User: How does a small helical protein grip a site made of loops, where greasy side chains sit among polar backbone groups? The target is a DUF2141 domain-containing protein from Marinoscillum sp., and the binder is a 66-residue minibinder.

Target sequence: MKTIILLLALSYELPSLGQSPVNFTLHVKNFAHQEGLLRVSLFNSEGAYLKESFKDLHEEIANLEALSVTFEGIPSGAYAISIYHDENGNGELDTNFMGIPTEDYAFSNNAPSRFGPASYSEALIEISNTNNTHTIKLN

Starting binder: SEALRRVHEEFLRFARDFLEENRDHPEIEQMKAAFEFYYENFKKLPLEKAREGLEVSKRFFRERAQ

The predicted pose of the binder on its target:
Amino acid sequence: MKTIILLLALSYELPSLGQSPVNFTLHVKNFAHQEGLLRVSLFNSEGAYLKESFKDLHEEIANLEALSVTFEGIPSGAYAISIYHDENGNGELDTNFMGIPTEDYAFSNNAPSRFGPASYSEALIEISNTNNTHTIKLN
Amino acid sequence: SEALRRVHEEFLRFARDFLEENRDHPEIEQMKAAFEFYYENFKKLPLEKAREGLEVSKRFFRERAQ
């Protein structure tokens, strides 16, 4: 009786590990200058979008032509990505008193964001071992 | 107050007129969402900041729509 229950529990847990980890590389273009940091946030659910990131990275802007940031070993699946050029390094997207961003920003798929943040659905991309790179141009 | 209400009404009138003028703009749905988002912050402002916010908003939308 106990042995059968233990075998079922082990079998159940093993199938839950179906997601393969991915090394995901983001390429960012169109920096206005090299002062400050690039900040990148991944969101893996609509409810957490722009509220609580799954993972964050930041990188100094070594040159204006190309900057790459790699998220190592993340679960495969759907993500929305936000980026911004944190010009003063304070760790926040600076806004005016109306909440309008004053720093350069963009979203995955270069989803429409001229007037505000892109929608989750338009920014959504699939990350997998066969789709492990993405490019975003700052606005 | 009456003055604050008039400032709020002017924001909404600007939004309506701007959206109508730009009804064929490819990002019209983003414009609508942005007006809704910034209006929620705008409503909380005291009168002098609301007057400033109205002018800031007009500049923001006009410049970005070009």
């Amino acid at each position: 009786m106990k042995t059968i229950i233990l075998l079922l529990a082990l079998s159940y847990e093993l199938p839950s590990l179906g997601q393969s980890p991915v090394n995901f590389t983001l390429h960012v273009k169109n920096f206005a200058h090299q002062e400050g940091l690039l900040r990148v946030s991944l969101f893996n659910s609509e409810g957490a979008y722009l509220k609580e990131s799954f993972k964050d990275l930041h990188e100094e802007i070594a040159n204006l032509e190309a900057l790459s940031v790699t998220f190592e070993g993340i679960p495969s699946g759907a993500y929305a990505i936000s980026i911004y050029h944190d010009e003063n390094g304070n760790g926040e997207l600076d806004t005016n008193f109306m909440g309008i961003p004053t720093e350069d920003y963009a979203f995955s798929n270069n989803a429409p964001s001229r007037f505000g943040p892109a929608s989750y659905s338009e920014a959504l991309i699939e990350i997998s071992n066969t789709n492990n790179t993405h490019t975003i141009k700052l606005n | 107050s009456e003055a604050l209400r008039r400032v709020h009404e002017e924001f909404l009138r600007f939004a309506r007129d701007f959206l109508e003028e730009n009804r064929d703009h490819p990002e019209i749905e983003q414009m609508k969402a942005a007006f809704e988002f910034y209006y929620e912050n705008f409503k909380k402002l005291p009168l002098e900041k609301a007057r400033e916010g109205l002018e800031v908003s007009k500049r923001f939308f006009r410049e970005r729509a070009q």

Reply: It has to cover the greasy groups without leaving the polar ones short of partners. One target loop presents Phe97, Met98, Gly99 and Ile100, and another runs from Pro112 to Ala118, including Arg114 and Phe115. Throughout, residues numbered 96 or higher are the target's, and lower numbers are the binder's. All structures and binding changes here are computed, with no measurement to confirm them.

User: With the starting binder as the baseline, take F61A. Phe61, in helix 3, rests against Phe115. Does this candidate enhance binding?

Reply: No, it is predicted to reduce binding. Alanine hardly reaches Phe115, and Gln30 also loses contact with that ring. Removing the large side chain probably leaves Phe115 less well covered.

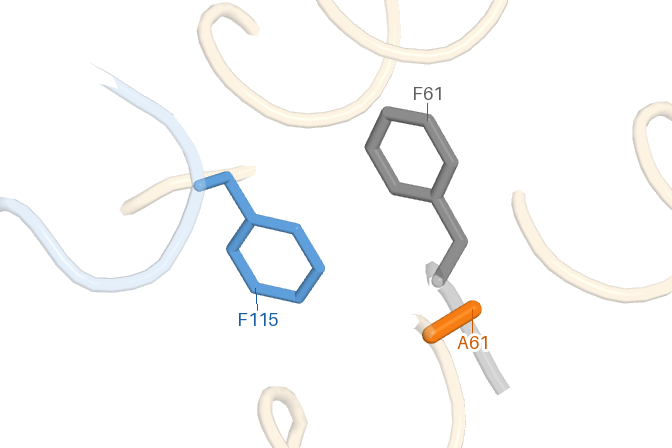
F61A beside Phe115, with the old side chain gray, the new one orange and target residues blue. These views use one predicted model apiece and draw its polar contacts as dashes; the text goes by what most predictions agree on, which may be fewer bonds.

User: Gln30, in helix 2, touches Ser113 and Phe115 and hydrogen-bonds to the backbone of Gly116 and Pro117. Phe60, in helix 3, meets Ile100 and Phe115. Which way does affinity move with Q30F and F60W?

Reply: Downward, in the prediction. No reliable bound arrangement emerges, so the new contacts are unknown. Lost hydrogen bonding or added bulk could be responsible.

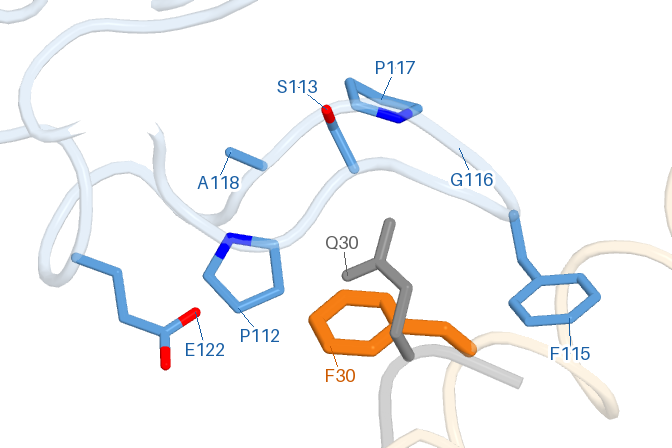
Q30F with target residues including Pro112, Phe115, Gly116 and Pro117.

User: Glu27, in a binder loop, lies against Pro112, Arg114 and Phe115 and forms a salt bridge with Arg114. Would E27D hold the target more firmly?

Reply: No, about as firmly as before, by the prediction. Aspartate keeps the salt bridge and the Phe115 contact, while Arg64 gains contact with Arg114. The shorter acid seems adequate, so the baseline stands.

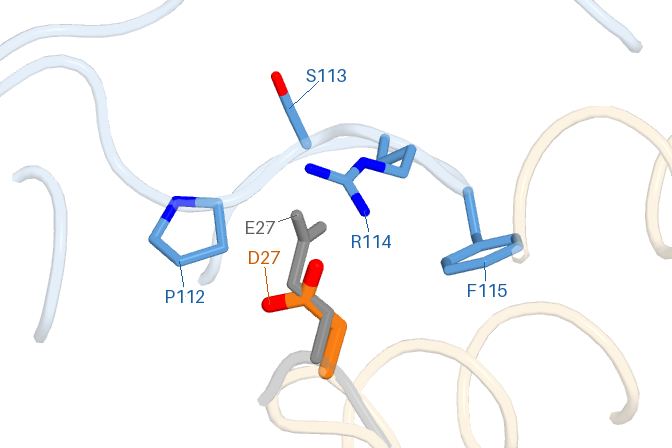
E27D with Pro112, Ser113, Arg114 and Phe115.

User: Does Q30R enhance binding, replacing the glutamine that bonds to the Gly116 and Pro117 backbone?

Reply: No, predicted binding is essentially unaltered. Arginine touches Pro112, hydrogen-bonds to its backbone and forms a salt bridge with Glu122, but Glu27 loses its bridge to Arg114. The gains and losses may cancel.

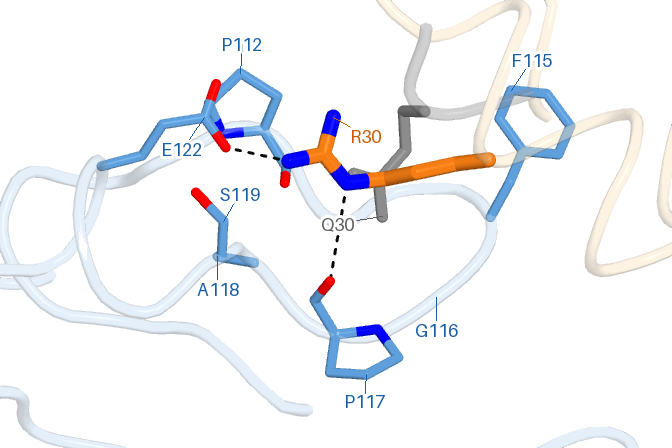
Q30R with target residues including Pro112, Phe115 and Glu122.

User: Glu52, in helix 3, touches Phe97, and Phe60 spans Ile100 and Phe115. Where does affinity go with E52Q and F60L?

Reply: The computed affinity falls. Gln52 still touches Phe97, but Leu60 reaches only Ile100, and Tyr38 loses Met98. Less cover for Phe115 is a plausible cause, though the substitutions are not separated.

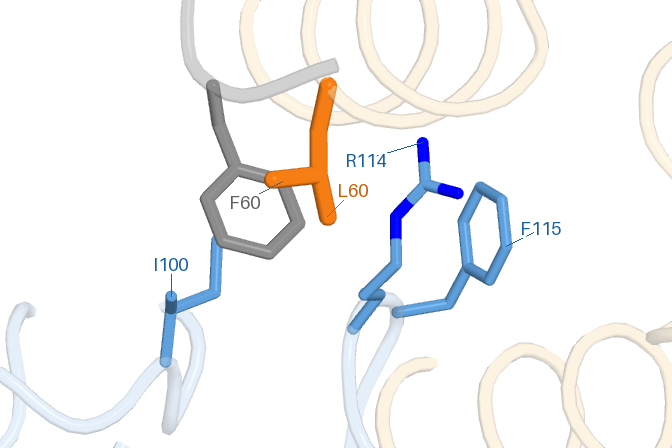
F60L with Ile100, Arg114 and Phe115.

User: Would E52D alone, shortening the acid beside Phe97, give a firmer hold?

Reply: No, the expected hold is about the same. Aspartate only grazes Phe97, and Gln30 loses its bond to the Gly116 backbone. The contact from Glu52 apparently contributes little. The starting binder remains the baseline.

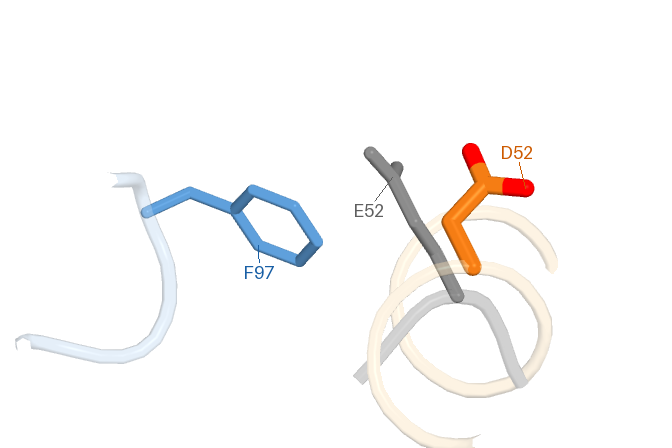
E52D beside Phe97.

User: Asn41, in helix 2, hydrogen-bonds to the Met98 backbone. Does N41R enhance binding?

Reply: Yes, it is predicted to enhance binding. Arginine lies along Met98 and Gly99, although Gln30 gives up its Phe115 contact and Gly116 bond. A long side chain with a polar tip may suit this stretch, covering the loop while remaining compatible with exposed backbone and water. N41R joins the baseline.

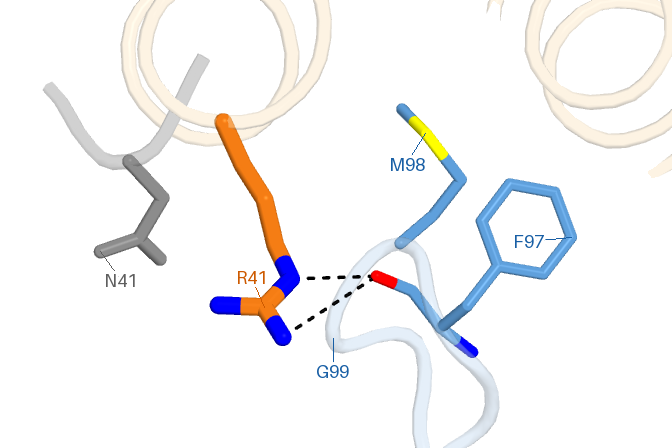
N41R with Phe97, Met98 and Gly99.

User: Its neighbor Phe42 presses against Met98. Which direction does affinity take with F42L?

Reply: Upward, according to the prediction. Leucine keeps the Met98 contact, while a backbone hydrogen bond from Gln66 to Arg114 disappears. The contacts don't explain the gain, though a smaller aliphatic group may fit the methionine more comfortably. F42L is carried forward too.

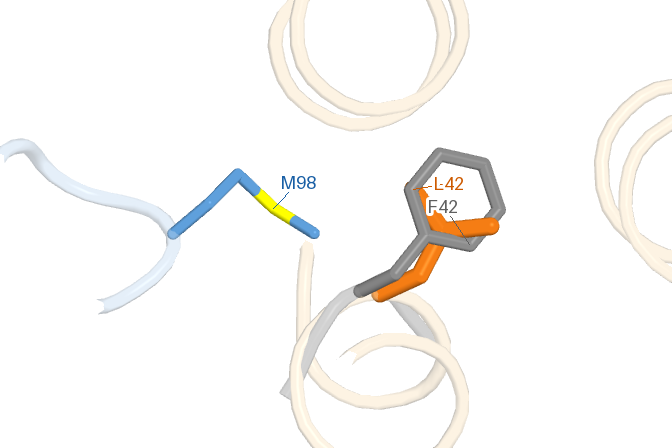
F42L beside Met98.

User: With Leu42 now against Met98, would L42Y grip more firmly?

Reply: No, the predicted grip is far weaker. Tyrosine still touches Met98. Gln30 gains contacts with Pro112, Phe115 and Gly116, but Glu27 loses hydrogen bonds it has in this baseline to the Ser113 and Arg114 backbone. Leucine outperforms both aromatics, suggesting that a ring fits poorly here, and tyrosine's hydroxyl may add a burial cost.

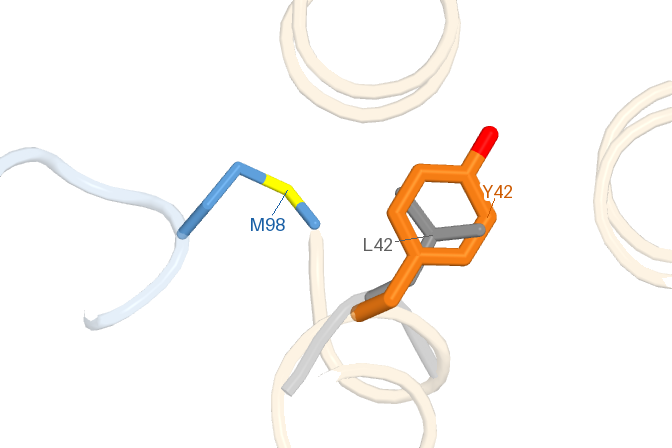
L42Y beside Met98, with the old binder laid onto the new pose.

User: Does combining E52Q and F61I enhance binding? Glu52 touches Phe97, and Phe61 touches Phe115.

Reply: No, predicted binding drops sharply. Gln52 only brushes Phe97, while Ile61 still meets Phe115. Phe37 gains Gly99, and the backbones of Arg64 and Gln66 bond to Arg114, but Glu27 loses Pro112 and its bonds to the target backbone. Together with F61A, this hints that position 61 prefers its ring, although E52Q could share the blame.

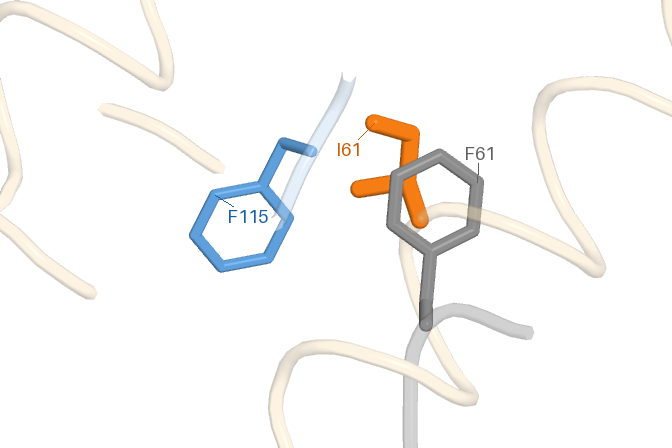
F61I beside Phe115.

User: Arg41 lies against Met98 in this baseline. How does affinity move with R41L?

Reply: Steeply downward, as modelled. Leucine also touches Met98, so the contacts don't account for the drop. A greasy side chain alone seems insufficient, and arginine's reach or charged tip may matter.

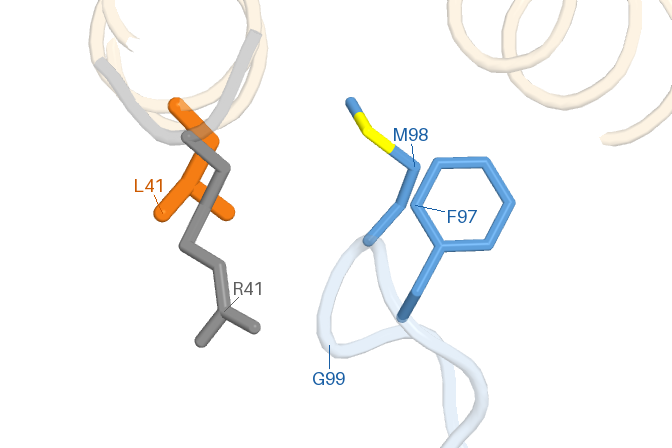
R41L with Phe97, Met98 and Gly99.

User: Glu27 now touches Pro112, Arg114 and Phe115, with a salt bridge to Arg114 and bonds to the Ser113 and Arg114 backbone. Tyr38, in helix 2, covers Met98 and Ile100. Would E27D with Y38L hold more firmly?

Reply: Yes, more firmly, in the prediction. Asp27 keeps only Phe115, while Leu38 retains both Met98 and Ile100. Gln30 gains contact with Phe115 and a bond to its backbone, and Phe37 reaches Gly99. Leucine may let the helix settle better against the loops. E27D alone makes little difference on the starting binder, which points toward Y38L, but that is a different background. Both enter the baseline.

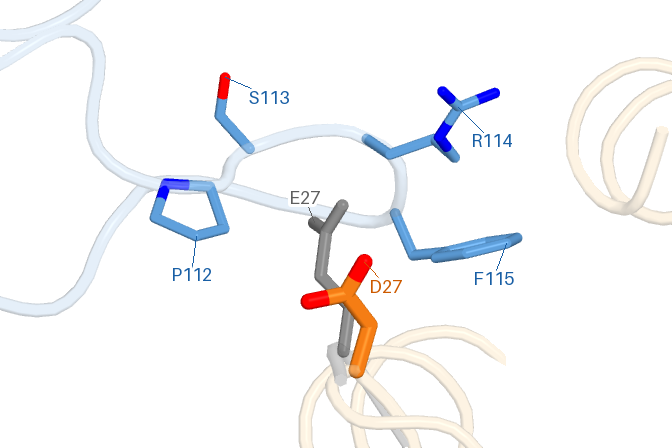
E27D with Pro112, Ser113, Arg114 and Phe115.

User: Gln30 now touches Phe115 and bonds to the backbone of Pro112, Phe115 and Pro117. Arg64, in helix 3, touches Arg114 and Phe115 and hydrogen-bonds to Arg114. Does Q30L with R64K enhance binding?

Reply: No, it greatly reduces predicted binding. Leu30 touches only Pro112, Lys64 only Phe115, and Val56 loses Met98. Leucine's side chain cannot hydrogen-bond to the loop, a likely cost, though this candidate cannot separate that from the effect of lysine.

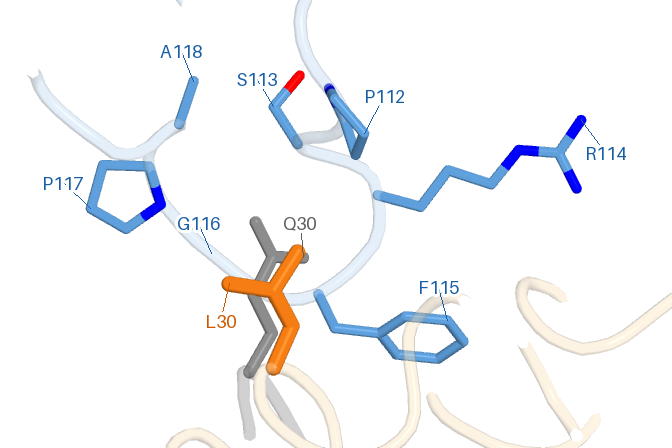
Q30L with the target loop from Pro112 to Ala118.

User: Which way does affinity go with Q30E and L38M, replacing that same backbone-binding glutamine and the leucine over Met98 and Ile100?

Reply: The expected direction is downward. Met38 keeps both contacts, but Glu30 loses the backbone bonds and sits near the negatively charged Glu122. A carboxylate cannot donate hydrogen bonds as an amide does, and repulsion may add to the cost. Methionine's share is unknown.

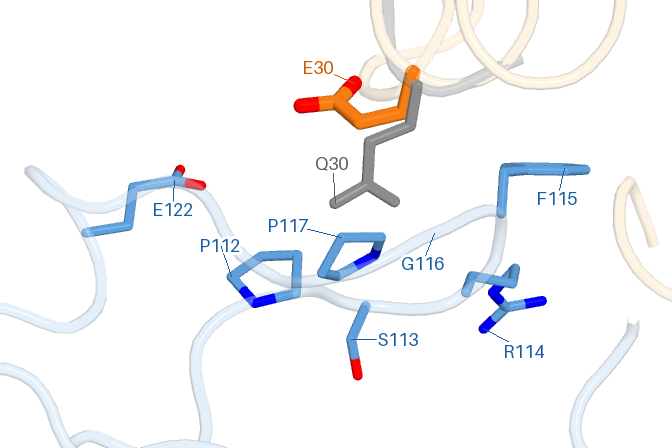
Q30E with target residues including Pro112, Phe115, Pro117 and Glu122.

User: Val56, in helix 3, contacts Phe97 and Met98. Would V56I give a firmer hold?

Reply: No, the modelled hold is much as before. Isoleucine keeps Phe97 but not Met98, so the extra carbon seems to buy nothing. Valine stays.

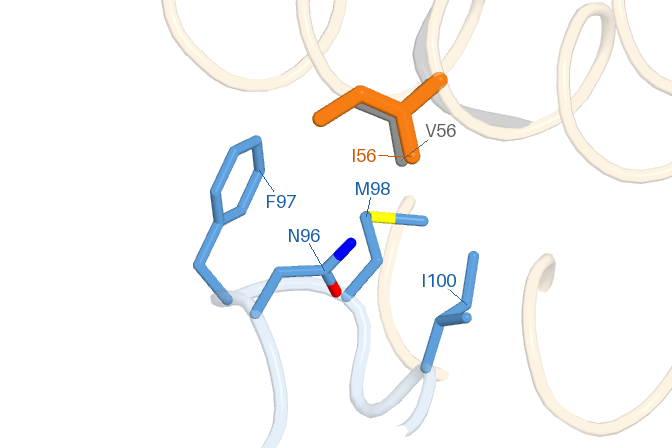
V56I with Asn96, Phe97, Met98 and Ile100.

User: Gly53, in the same helix, is only just within reach of Phe97 and Met98. Does G53R enhance binding?

Reply: No, the prediction is far worse, and it yields no trustworthy pose from which to read contacts. Glycine may leave room that the target loop needs and that arginine would fill.

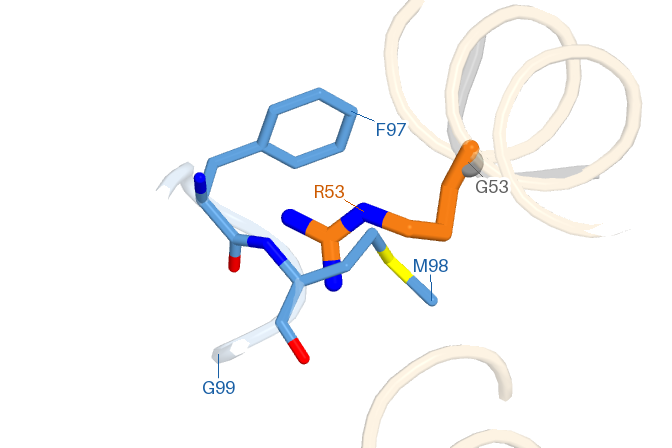
G53R with Phe97, Met98 and Gly99, the variant laid onto the earlier design's pose.

User: Leu38 covers Met98 and Ile100, while Arg41 lies along Met98 and Gly99 and here bonds to the Met98 backbone. Where does affinity move with L38E and R41D?

Reply: Predicted affinity goes down. Glu38 keeps both contacts, but Asp41 scarcely reaches the loop. Asp27 regains the Arg114 salt bridge and Gln30 adds contacts with Ser113 and Arg114, while Phe37 loses Gly99 and Arg64 loses its backbone's bond to Arg114. Placing a charge against greasy residues and shortening position 41 could both hurt.

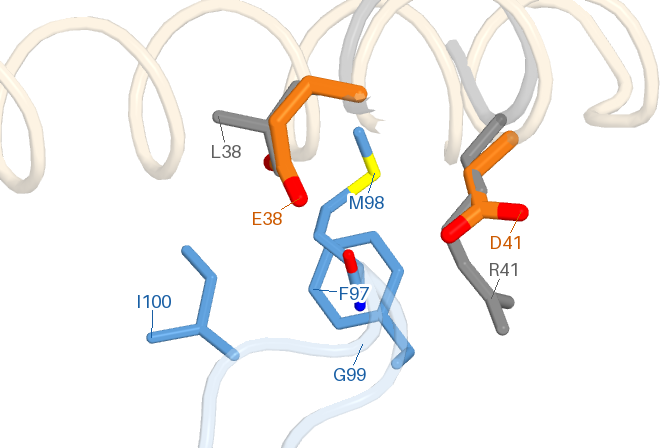
L38E and R41D with Phe97, Met98, Gly99 and Ile100.

User: Arg64 touches Arg114 and Phe115, and bonds to Arg114 through both side chain and backbone. Would R64A hold more firmly?

Reply: No, it is expected to hold about as firmly. Alanine keeps both contacts and the bond from its own backbone. Gln30 gains Ser113 and Gly116, while Asp27 loses Phe115. The long side chain looks dispensable, which makes Q30L the likelier culprit in the Q30L and R64K pair. The baseline keeps Arg64.

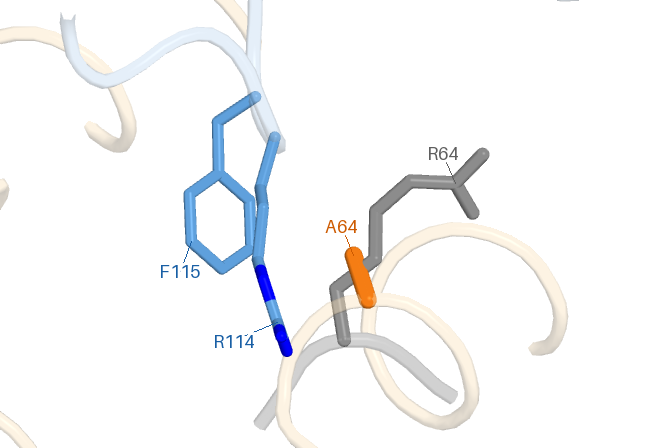
R64A with Arg114 and Phe115.

User: Ser57, in helix 3, makes only glancing contact with Met98. Does S57W enhance binding?

Reply: No, it reduces predicted binding by a wide margin. Tryptophan reaches Met98 and Ile100, and Gln30 gains Ser113 and Arg114. However, Leu38 loses Met98 and Ile100, and Leu42 loses Met98. The large ring probably displaces side chains that already fit well.

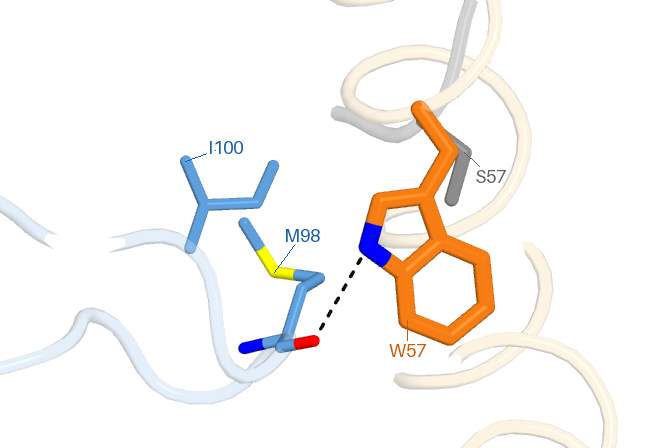
S57W with Met98 and Ile100.

User: Which design comes out best overall?

Reply: The one carrying E27D, Y38L, N41R and F42L. It is predicted to bind far better than the starting binder, with a confidently modelled interface.

Final binder: SEALRRVHEEFLRFARDFLEENRDHPDIEQMKAAFEFLYERLKKLPLEKAREGLEVSKRFFRERAQ

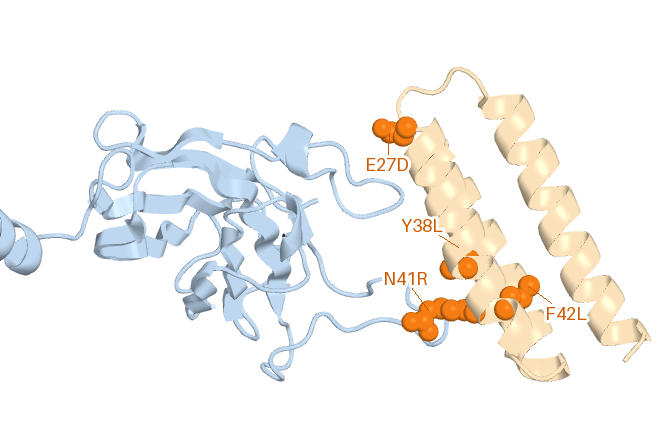
The whole final complex, with the target pale blue, the binder pale orange and side chains that differ from the start as orange spheres.

User: So what does this target want from a binder?

Reply: The predictions favor close-fitting nonpolar cover for both loops, with polar groups beside the exposed backbone. Around Met98 and Ile100, they favor leucine at 42 and, less certainly, at 38, with arginine at 41 lying along Met98 and Gly99. Leu45, Lys49, Glu52 and Val56 cover Phe97, and modest changes at 52 or 56 matter little.

Phe115 is surrounded by residues including Met31, Ala34, Phe60 and Phe61. The predictions support keeping both rings, more directly at 61, since 60 changes only in pairs. Position 30 appears to need a hydrogen-bond donor, with glutamine and arginine performing similarly. Either acid serves at 27, and 64 tolerates alanine.

The changes to avoid are aromatics at 42, leucine at 41 and bulky side chains in place of Gly53 or Ser57. On the weaker evidence of paired substitutions, the predictions also disfavor greasy or acidic residues at 30 and acids at 38 and 41.